The target is a KfrA N-terminal DNA-binding domain-containing protein from Motilimonas, possibly just one domain of it: MEDVIRIAQQLNKAGQKPTVALVKAKLSPGYPLPKIIAALKNWQSHPDLTEQAEENKASIDSDQTSATAAPAPISVDQLIKLQISQYIEQQVTPQITELQQQIADLKAQLAAKE

The starting design is a three-helix minibinder of 83 residues: SMMKREIIDLAEEALNLIDNAVKYGLIKTLEYAQYMSDFLSAMKETLDELGEMIENDDDDEETLQNHINFLKEIRSLVKAITA

This is the structural model for those sequences.
């Protein structure tokens, strides 16, 4: 994980944007892609910080807002499915829509250059 | 260039896999949903850079190949997660 940050800093110093693709290219082939993405997201949020980049402050600190007594029984399984569905609608689906448009724009842009 | 077209095609293929996973309910955990969001965000960076390369007529093969390799890995991971 420190290797990811060092490579990102090297790319910045060379005037290149430290994208996931470029950082991945400079890491060993077995380095897990999800870890690269997480480290770069954290580093981009705290760019003055190299060693203090805590893994998982966000991942451990969901305070459990435990409900006291639920008046209607909802299974834990249904709550988990609702949480997943809600995350997808809020964080995944909008990005799919955006990228669909971006791909269409890139196809047109490339065709115009030919 | 052929490499720029290949990048667009790989991104479209990976995006279609993610879109289908959403449509058919194949994303079974919050962790996997978060991976999908992260993959899409990282793909956007690659597509933003490709757009700049097309506009500037930049044909740097090493950069284009790095984008190709990255998108192939995204495709592989999405297939594995949704298998």
């Amino acid at each position: 994980m420190e290797d990811v940050i060092r490579i990102a800093q090297q790319l910045n110093k060379a005037g290149q944007k430290p994208t996931v693709a470029l950082v991945k290219a400079k890491l060993s082939p077995g380095y897990p892609l999800p870890k690269i993405i997480a480290a770069l997201k954290n580093w981009q949020s705290h760019p003055d910080l190299t060693e203090q980049a805590e893994e998982n402050k966000a991942s451990i600190d969901s305070d459990q807002t435990s409900a006291t007594a639920a008046p209607a029984p909802i299974s834990v399984d249904q709550l988990i499915k609702l949480q997943i569905s809600q995350y997808i609608e809020q964080q995944v689906t909008p990005q799919i829509t955006e990228l669909q448009q971006q791909i269409a724009d890139l196809k047109a842009q490339l065709a115009a250059k030919e | 260039s052929m490499m720029k077209r290949e990048i667009i095609d790989l991104a479209e293929e990976a995006l279609n896999l993610i879109d289908n996973a959403v449509k058919y309910g194949l994303i079974k955990t919050l962790e996997y949903a978060q991976y999908m969001s992260d993959f899409l965000s990282a793909m956007k960076e690659t597509l933003d850079e490709l757009g700049e390369m097309i506009e500037n007529d930049d044909d740097d093969e090493e950069t284009l190949q790095n984008h190709i390799n990255f998108l192939k890995e995204i495709r592989s991971l999405v297939k594995a997660i949704t298998a």

The site has two parts. One is a long helical stretch of the target, from Gln83 to Lys113, whose hydrophobic side chains include Ile88, Val92, Ile96, Leu99, Ile103, Leu106 and Leu110. The binder's first and second helices lie along it. The other is a patch near the target's N-terminus, including Val20, Ala21, Lys24, Leu33, Ile37 and Lys41, which meets the binder's second and third helices. All structures and outcomes here are computed, so every statement about binding is a prediction from a modelled interface and not a measurement.

The first trial is K28R, in the loop after the binder's first helix, where Lys28 only grazes the target's Ile84. Predicted binding is essentially unchanged. Arginine makes the same faint contact, and the binder's Leu30 now packs against Ile84. Exchanging one long cation for another probably matters little this far out. The starting design remains the current lead.

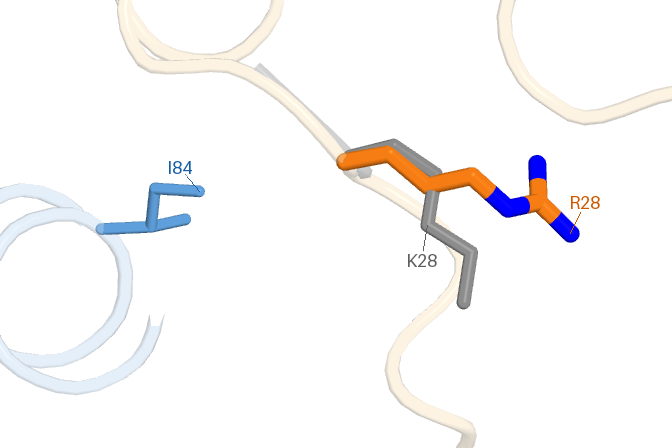
K28R beside the target's Ile84, with the old side chain in gray, the new one in orange and target residues in blue. Only one of the repeated predictions is pictured each time, with dashes for its possible hydrogen bonds; some don't hold up in repeat predictions, and the text doesn't count them.

L26K alters the same loop, at a leucine with no lasting contact with the target. The change is computed to be neutral and is not kept. Lysine finds no partner either, which suggests that the interface is indifferent to whether this side chain is greasy or charged.

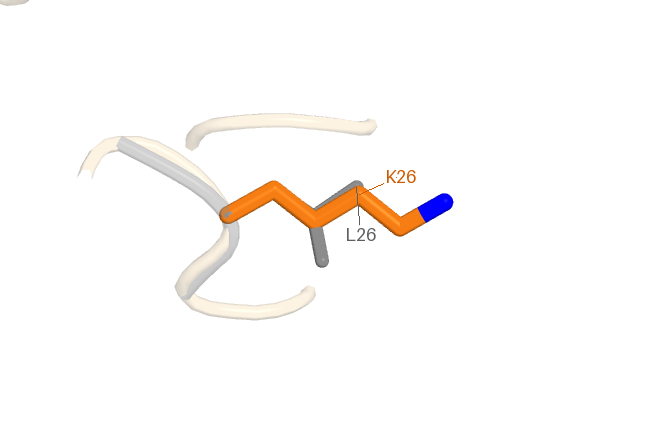
L26K, with no target residue near enough to be drawn.

D57S lies in the loop after the binder's second helix, where Asp57 forms a salt bridge with the target's Lys113. The variant performs about as well as the current lead in silico, and the lead stands. Serine merely brushes Lys113. A salt bridge at the end of an interface is likely to be exposed to water, which may explain why it can go at so little cost.

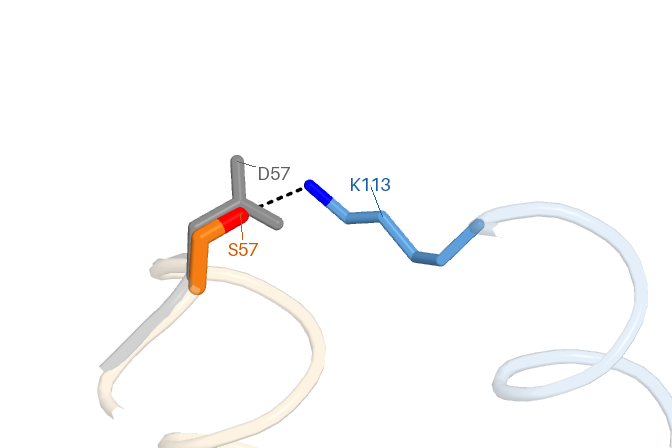
D57S and the target's Lys113.

Next is A33D, in the binder's second helix, where Ala33 rests against the target's Tyr87. This change is predicted to weaken binding and is dropped. Aspartate hydrogen-bonds to the target's Ser85 and touches Ile88, but the packing on Tyr87 is gone from this position, and the binder's Val22 and Ile27 lose their hold on Ile88. A carboxylate is costly to bury, and here it appears to disrupt a hydrophobic cluster that the small alanine leaves intact.

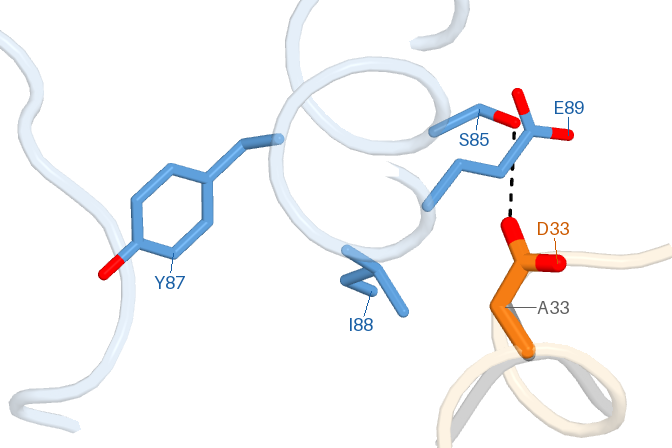
A33D among the target's Ser85, Tyr87, Ile88 and Glu89.

H67N moves to the binder's third helix, where His67 makes only glancing contact with the target's Ala21. The variant outperforms the current lead in silico and takes its place. Asparagine touches Ala21 just as lightly, while the binder's Phe70 gains packing on the target's Lys24 and its Leu30 loses contact with Gln83. An amide may sit more comfortably here than an imidazole ring, but the contacts do not clearly explain the gain.

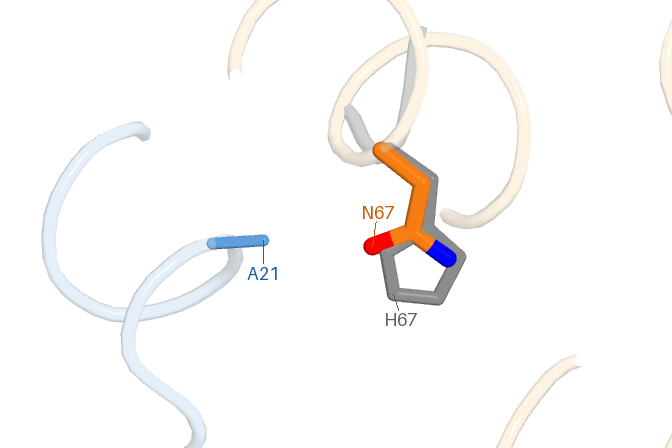
H67N next to the target's Ala21.

With Asn67 in place, M43N replaces a methionine in the binder's second helix that packs against the target's Leu99. It is expected to reduce affinity, so methionine stays. Asparagine hardly reaches Leu99. The binder's Ser37 also loses its hydrogen bond to the backbone of the target's Gln91, and its Asp38 and Ala42 stop packing on Ile37 and Val20, respectively. A short polar side chain probably leaves a gap in this hydrophobic surface and loosens the helix on both parts of the site.

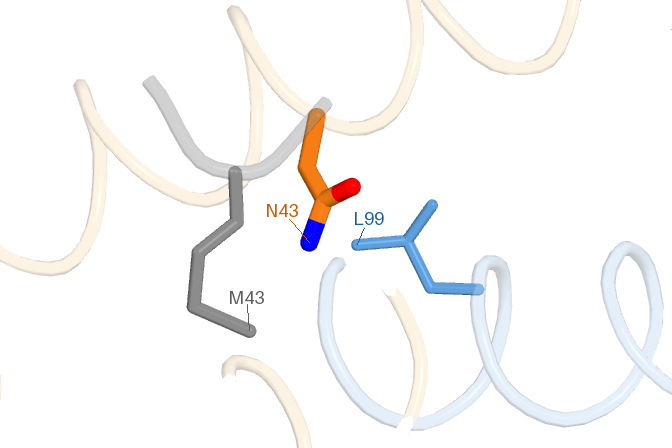
M43N and the target's Leu99.

N67Q lengthens the binder's Asn67, which skims the target's Ala21, by one methylene. Predicted affinity stays about level, and the current lead keeps asparagine. Glutamine is no more engaged with Ala21. Since both amides fare alike, the earlier gain seems to owe more to replacing histidine with an amide than to an exact side-chain length.

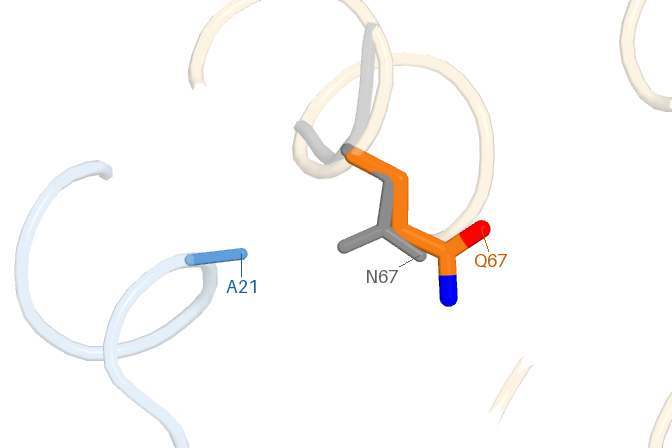
N67Q next to the target's Ala21.

R5E reverses a charge near the start of the binder's first helix, where Arg5 lightly touches the target's Leu110 in the current lead. The computed effect is negligible, and the change is not carried forward. Glutamate packs on Leu110 but comes close to the like charge of the target's Glu114, and the binder's Ile8 loses its own contact with Leu110. These effects may cancel, or this end of the helix may simply contribute little.

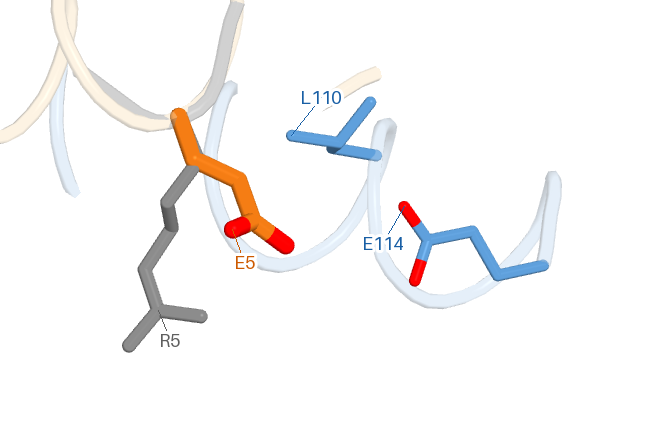
R5E with the target's Leu110 and Glu114.

I54W puts a large aromatic ring at the end of the binder's second helix, where Ile54 packs against the target's Gln109, Leu110 and Lys113. The variant underperforms in silico and is set aside. Tryptophan keeps those partners and adds Leu106. However, the backbone hydrogen bonds from the binder's Gly51 to Gln109 and from its Glu55 to Lys113 disappear, as does the packing of its Lys4 on Leu110. The ring likely wedges the helices apart, so touching more of the target does not mean fitting it better.

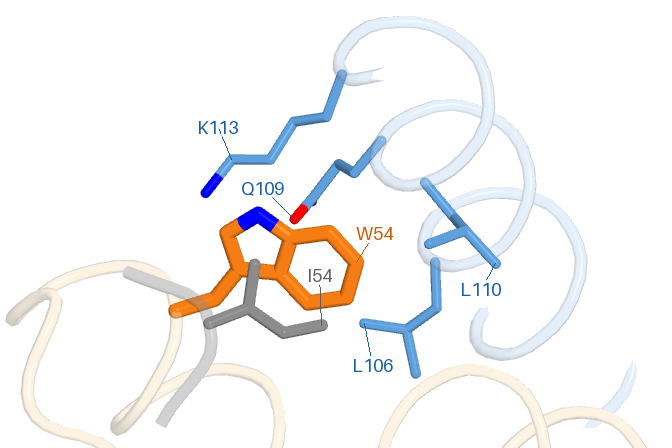
I54W among the target's Leu106, Gln109, Leu110 and Lys113.

F70V shrinks a residue of the binder's third helix that packs on the target's Val20, Ala21, Lys24 and Leu33. The change is predicted to strengthen binding, and the design carrying Asn67 and Val70 becomes the current lead. Valine retains only Val20 and Ala21. Around it, the binder's Asn66 moves from the target's Ala25 to Ala21 and its Glu45 gains contact with Thr19. Farther off, its Leu50 picks up Leu106, although a few other contacts lapse. A plausible reading is that a compact hydrophobic side chain lets the target's N-terminal patch settle better than the bulky ring does.

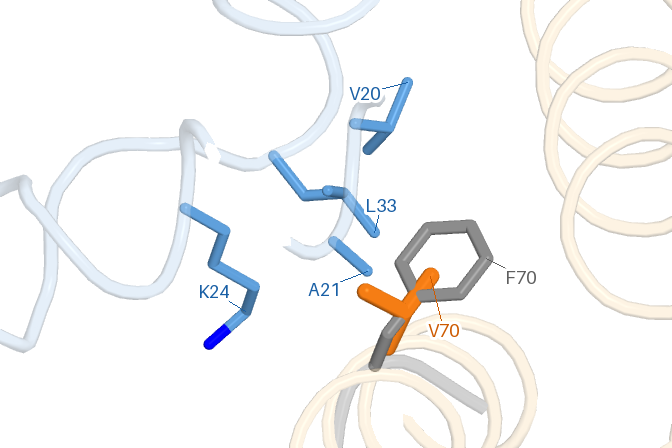
F70V with the target's Val20, Ala21, Lys24 and Leu33.

D38I is in the binder's second helix, where Asp38 packs against the target's Ile37 and forms a salt bridge with its Lys41. The change is computed to be unfavorable, and aspartate is retained. Isoleucine still touches Ile37 but cannot pair with the lysine, and the binder's neighboring Phe39 loses contact with Ile37. The charge pair seems to be worth more than added hydrophobic bulk, and a branched side chain may also sit less well in the helix.

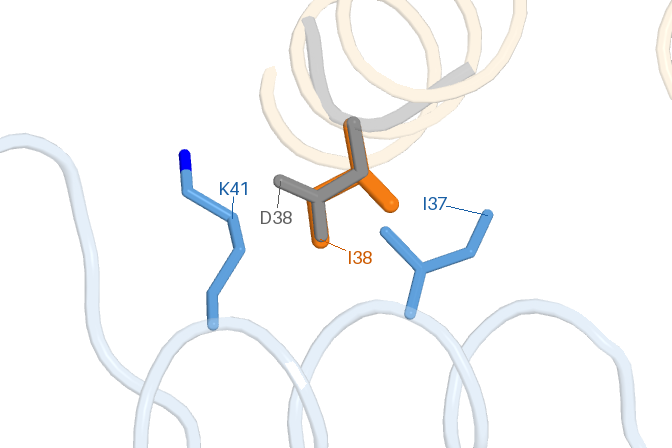
D38I with the target's Ile37 and Lys41.

I54A trims the binder's Ile54, which lies against the target's Gln109, Leu110 and Lys113, to a methyl group. Predicted binding hardly moves, so the current lead is unchanged. Alanine gives up that packing and makes a backbone hydrogen bond to Lys113, while the bond from the binder's Gly51 to Gln109 is lost. Taken with the tryptophan result, this suggests that position 54 tolerates a loss of bulk much more readily than a large increase.

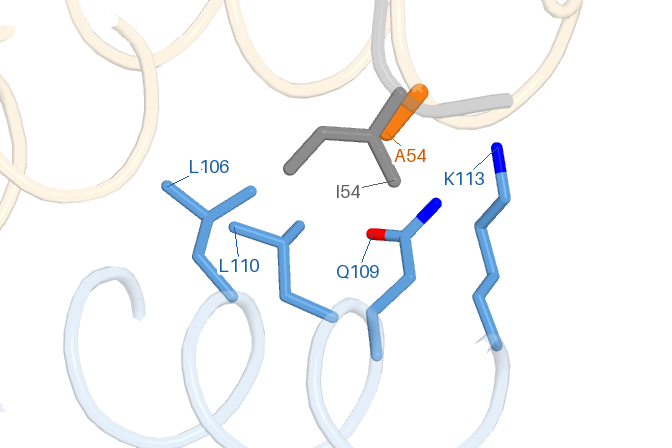
I54A among the target's Leu106, Gln109, Leu110 and Lys113.

E45Y replaces a glutamate in the binder's second helix that packs on the target's Thr19 and hydrogen-bonds to the backbone of Val20. It is expected to reduce affinity sharply and is discarded. Tyrosine packs on the target's Lys17 and Thr19 and hydrogen-bonds to its Gln44, but the bond to Val20 is gone. A carboxylate is well suited to accepting a hydrogen bond from an exposed backbone amide near the start of a helix. That bond probably anchors this patch in a way the ring's new contacts cannot.

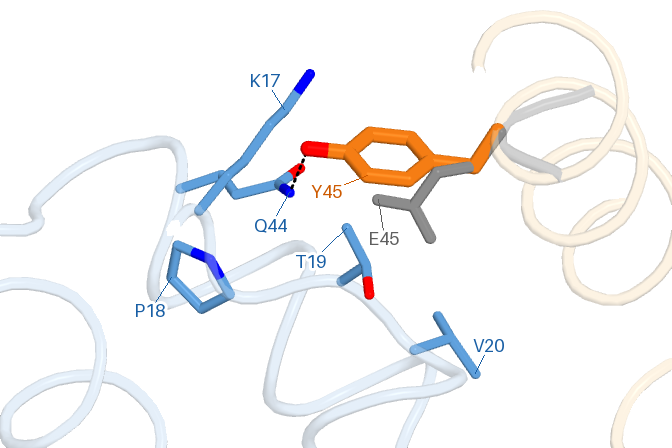
E45Y with the target's Lys17, Pro18, Thr19, Val20 and Gln44.

E73R reverses a charge in the binder's third helix, where Glu73 packs against the target's Lys24 and Leu33 and forms a salt bridge with Lys24. The variant underperforms by a wide margin in silico, and glutamate stays. Arginine holds no stable contact with the target, and the binder's pose shifts. Its Tyr35 leaves the target's Pro34, and its Ser37 loses hydrogen bonds involving the backbone with Gln91 and Gln95. Turning an attraction to Lys24 into a repulsion likely unsettles the interface well beyond this residue.

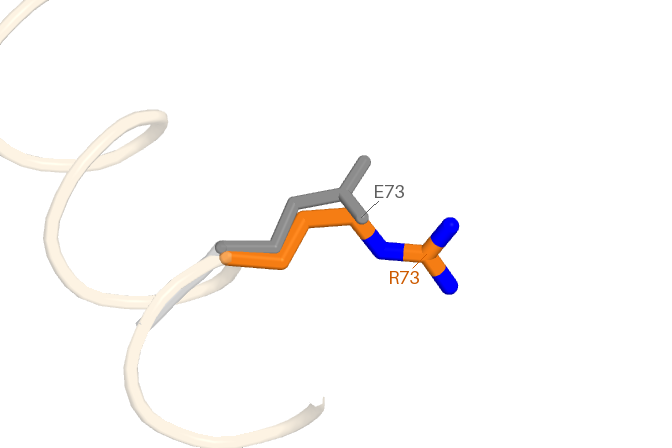
E73R, with the old binder laid onto the new pose and no target residue near enough to be drawn.

K28H returns to the binder's Lys28 and its faint contact with the target's Ile84. The change is computed to make no real difference and is not adopted. Histidine only grazes Ile84 too. With lysine, arginine and histidine all behaving alike, this loop position appears to have little say in binding.

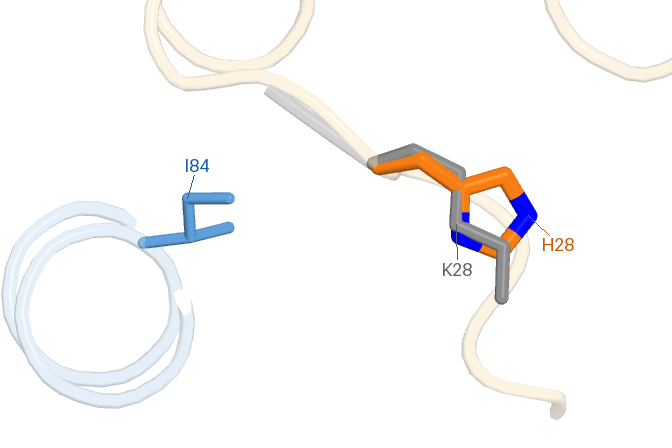
K28H beside the target's Ile84.

L15Y enlarges a leucine in the binder's first helix that packs on the target's Ile96, Leu99 and Gln100. In silico, the variant roughly matches the current lead, which keeps leucine. Tyrosine retains those contacts, reaches Ile103 and hydrogen-bonds to Gln100. Meanwhile the binder's Leu40 and Lys44 lose Leu99, and its Leu47 trades Ile103 for Leu99. The ring seems to redistribute the packing without improving it overall.

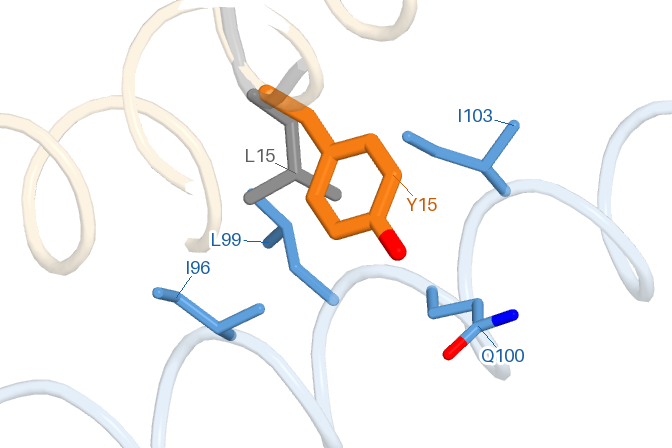
L15Y among the target's Ile96, Leu99, Gln100 and Ile103.

D57K places a positive charge where the binder's Asp57 forms its salt bridge with the target's Lys113. Predicted affinity is about the same, and the change is not kept. The new lysine scarcely touches Lys113, and two flexible side chains can presumably avoid each other in solvent. As with serine, this salt bridge looks dispensable.

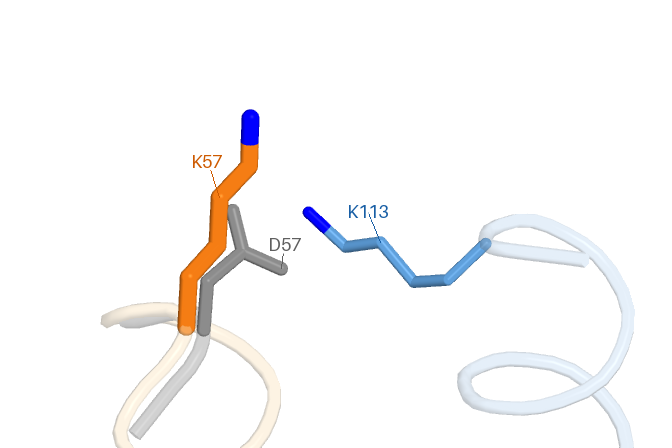
D57K and the target's Lys113.

The best design overall carries H67N and F70V. It far outperforms the starting design in silico, and its interface is predicted with confidence: SMMKREIIDLAEEALNLIDNAVKYGLIKTLEYAQYMSDFLSAMKETLDELGEMIENDDDDEETLQNNINVLKEIRSLVKAITA

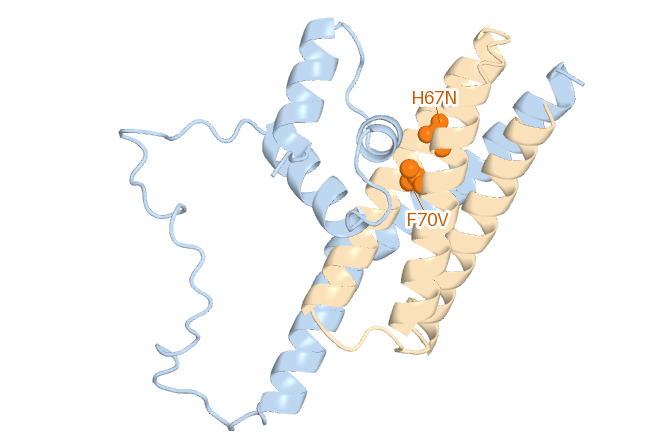
The final complex, with the target in pale blue, the binder in pale orange and the side chains that differ from the start as orange spheres.

Along the target's long helical stretch, the predictions favor a continuous hydrophobic face. The binder's Ile8, Leu15, Ile18, Val22, Ile27, Met36, Leu40, Met43 and Leu47 provide it, with hydrogen bonds from Ser37 alongside, though most of these positions are not varied here. Position 43 is best left long and nonpolar against the target's Leu99, and position 33 small and uncharged against Tyr87. Position 15 accepts leucine or tyrosine.

At the target's N-terminal patch, the predictions favor acidic side chains with specific partners: the binder's Glu45 for the backbone of Val20, Glu73 for Lys24 and Asp38 for Lys41. Nearby, the binder does better with a compact valine than with phenylalanine at position 70, and with an amide than with histidine at 67.

The binder's positions 5, 26, 28 and 57 tolerate every change tried, and 54 accepts alanine. The predictions argue against burying charge in the hydrophobic face, putting a short polar residue at 43 or adding a large ring at 54, and most strongly against giving up the glutamates at 45 and 73.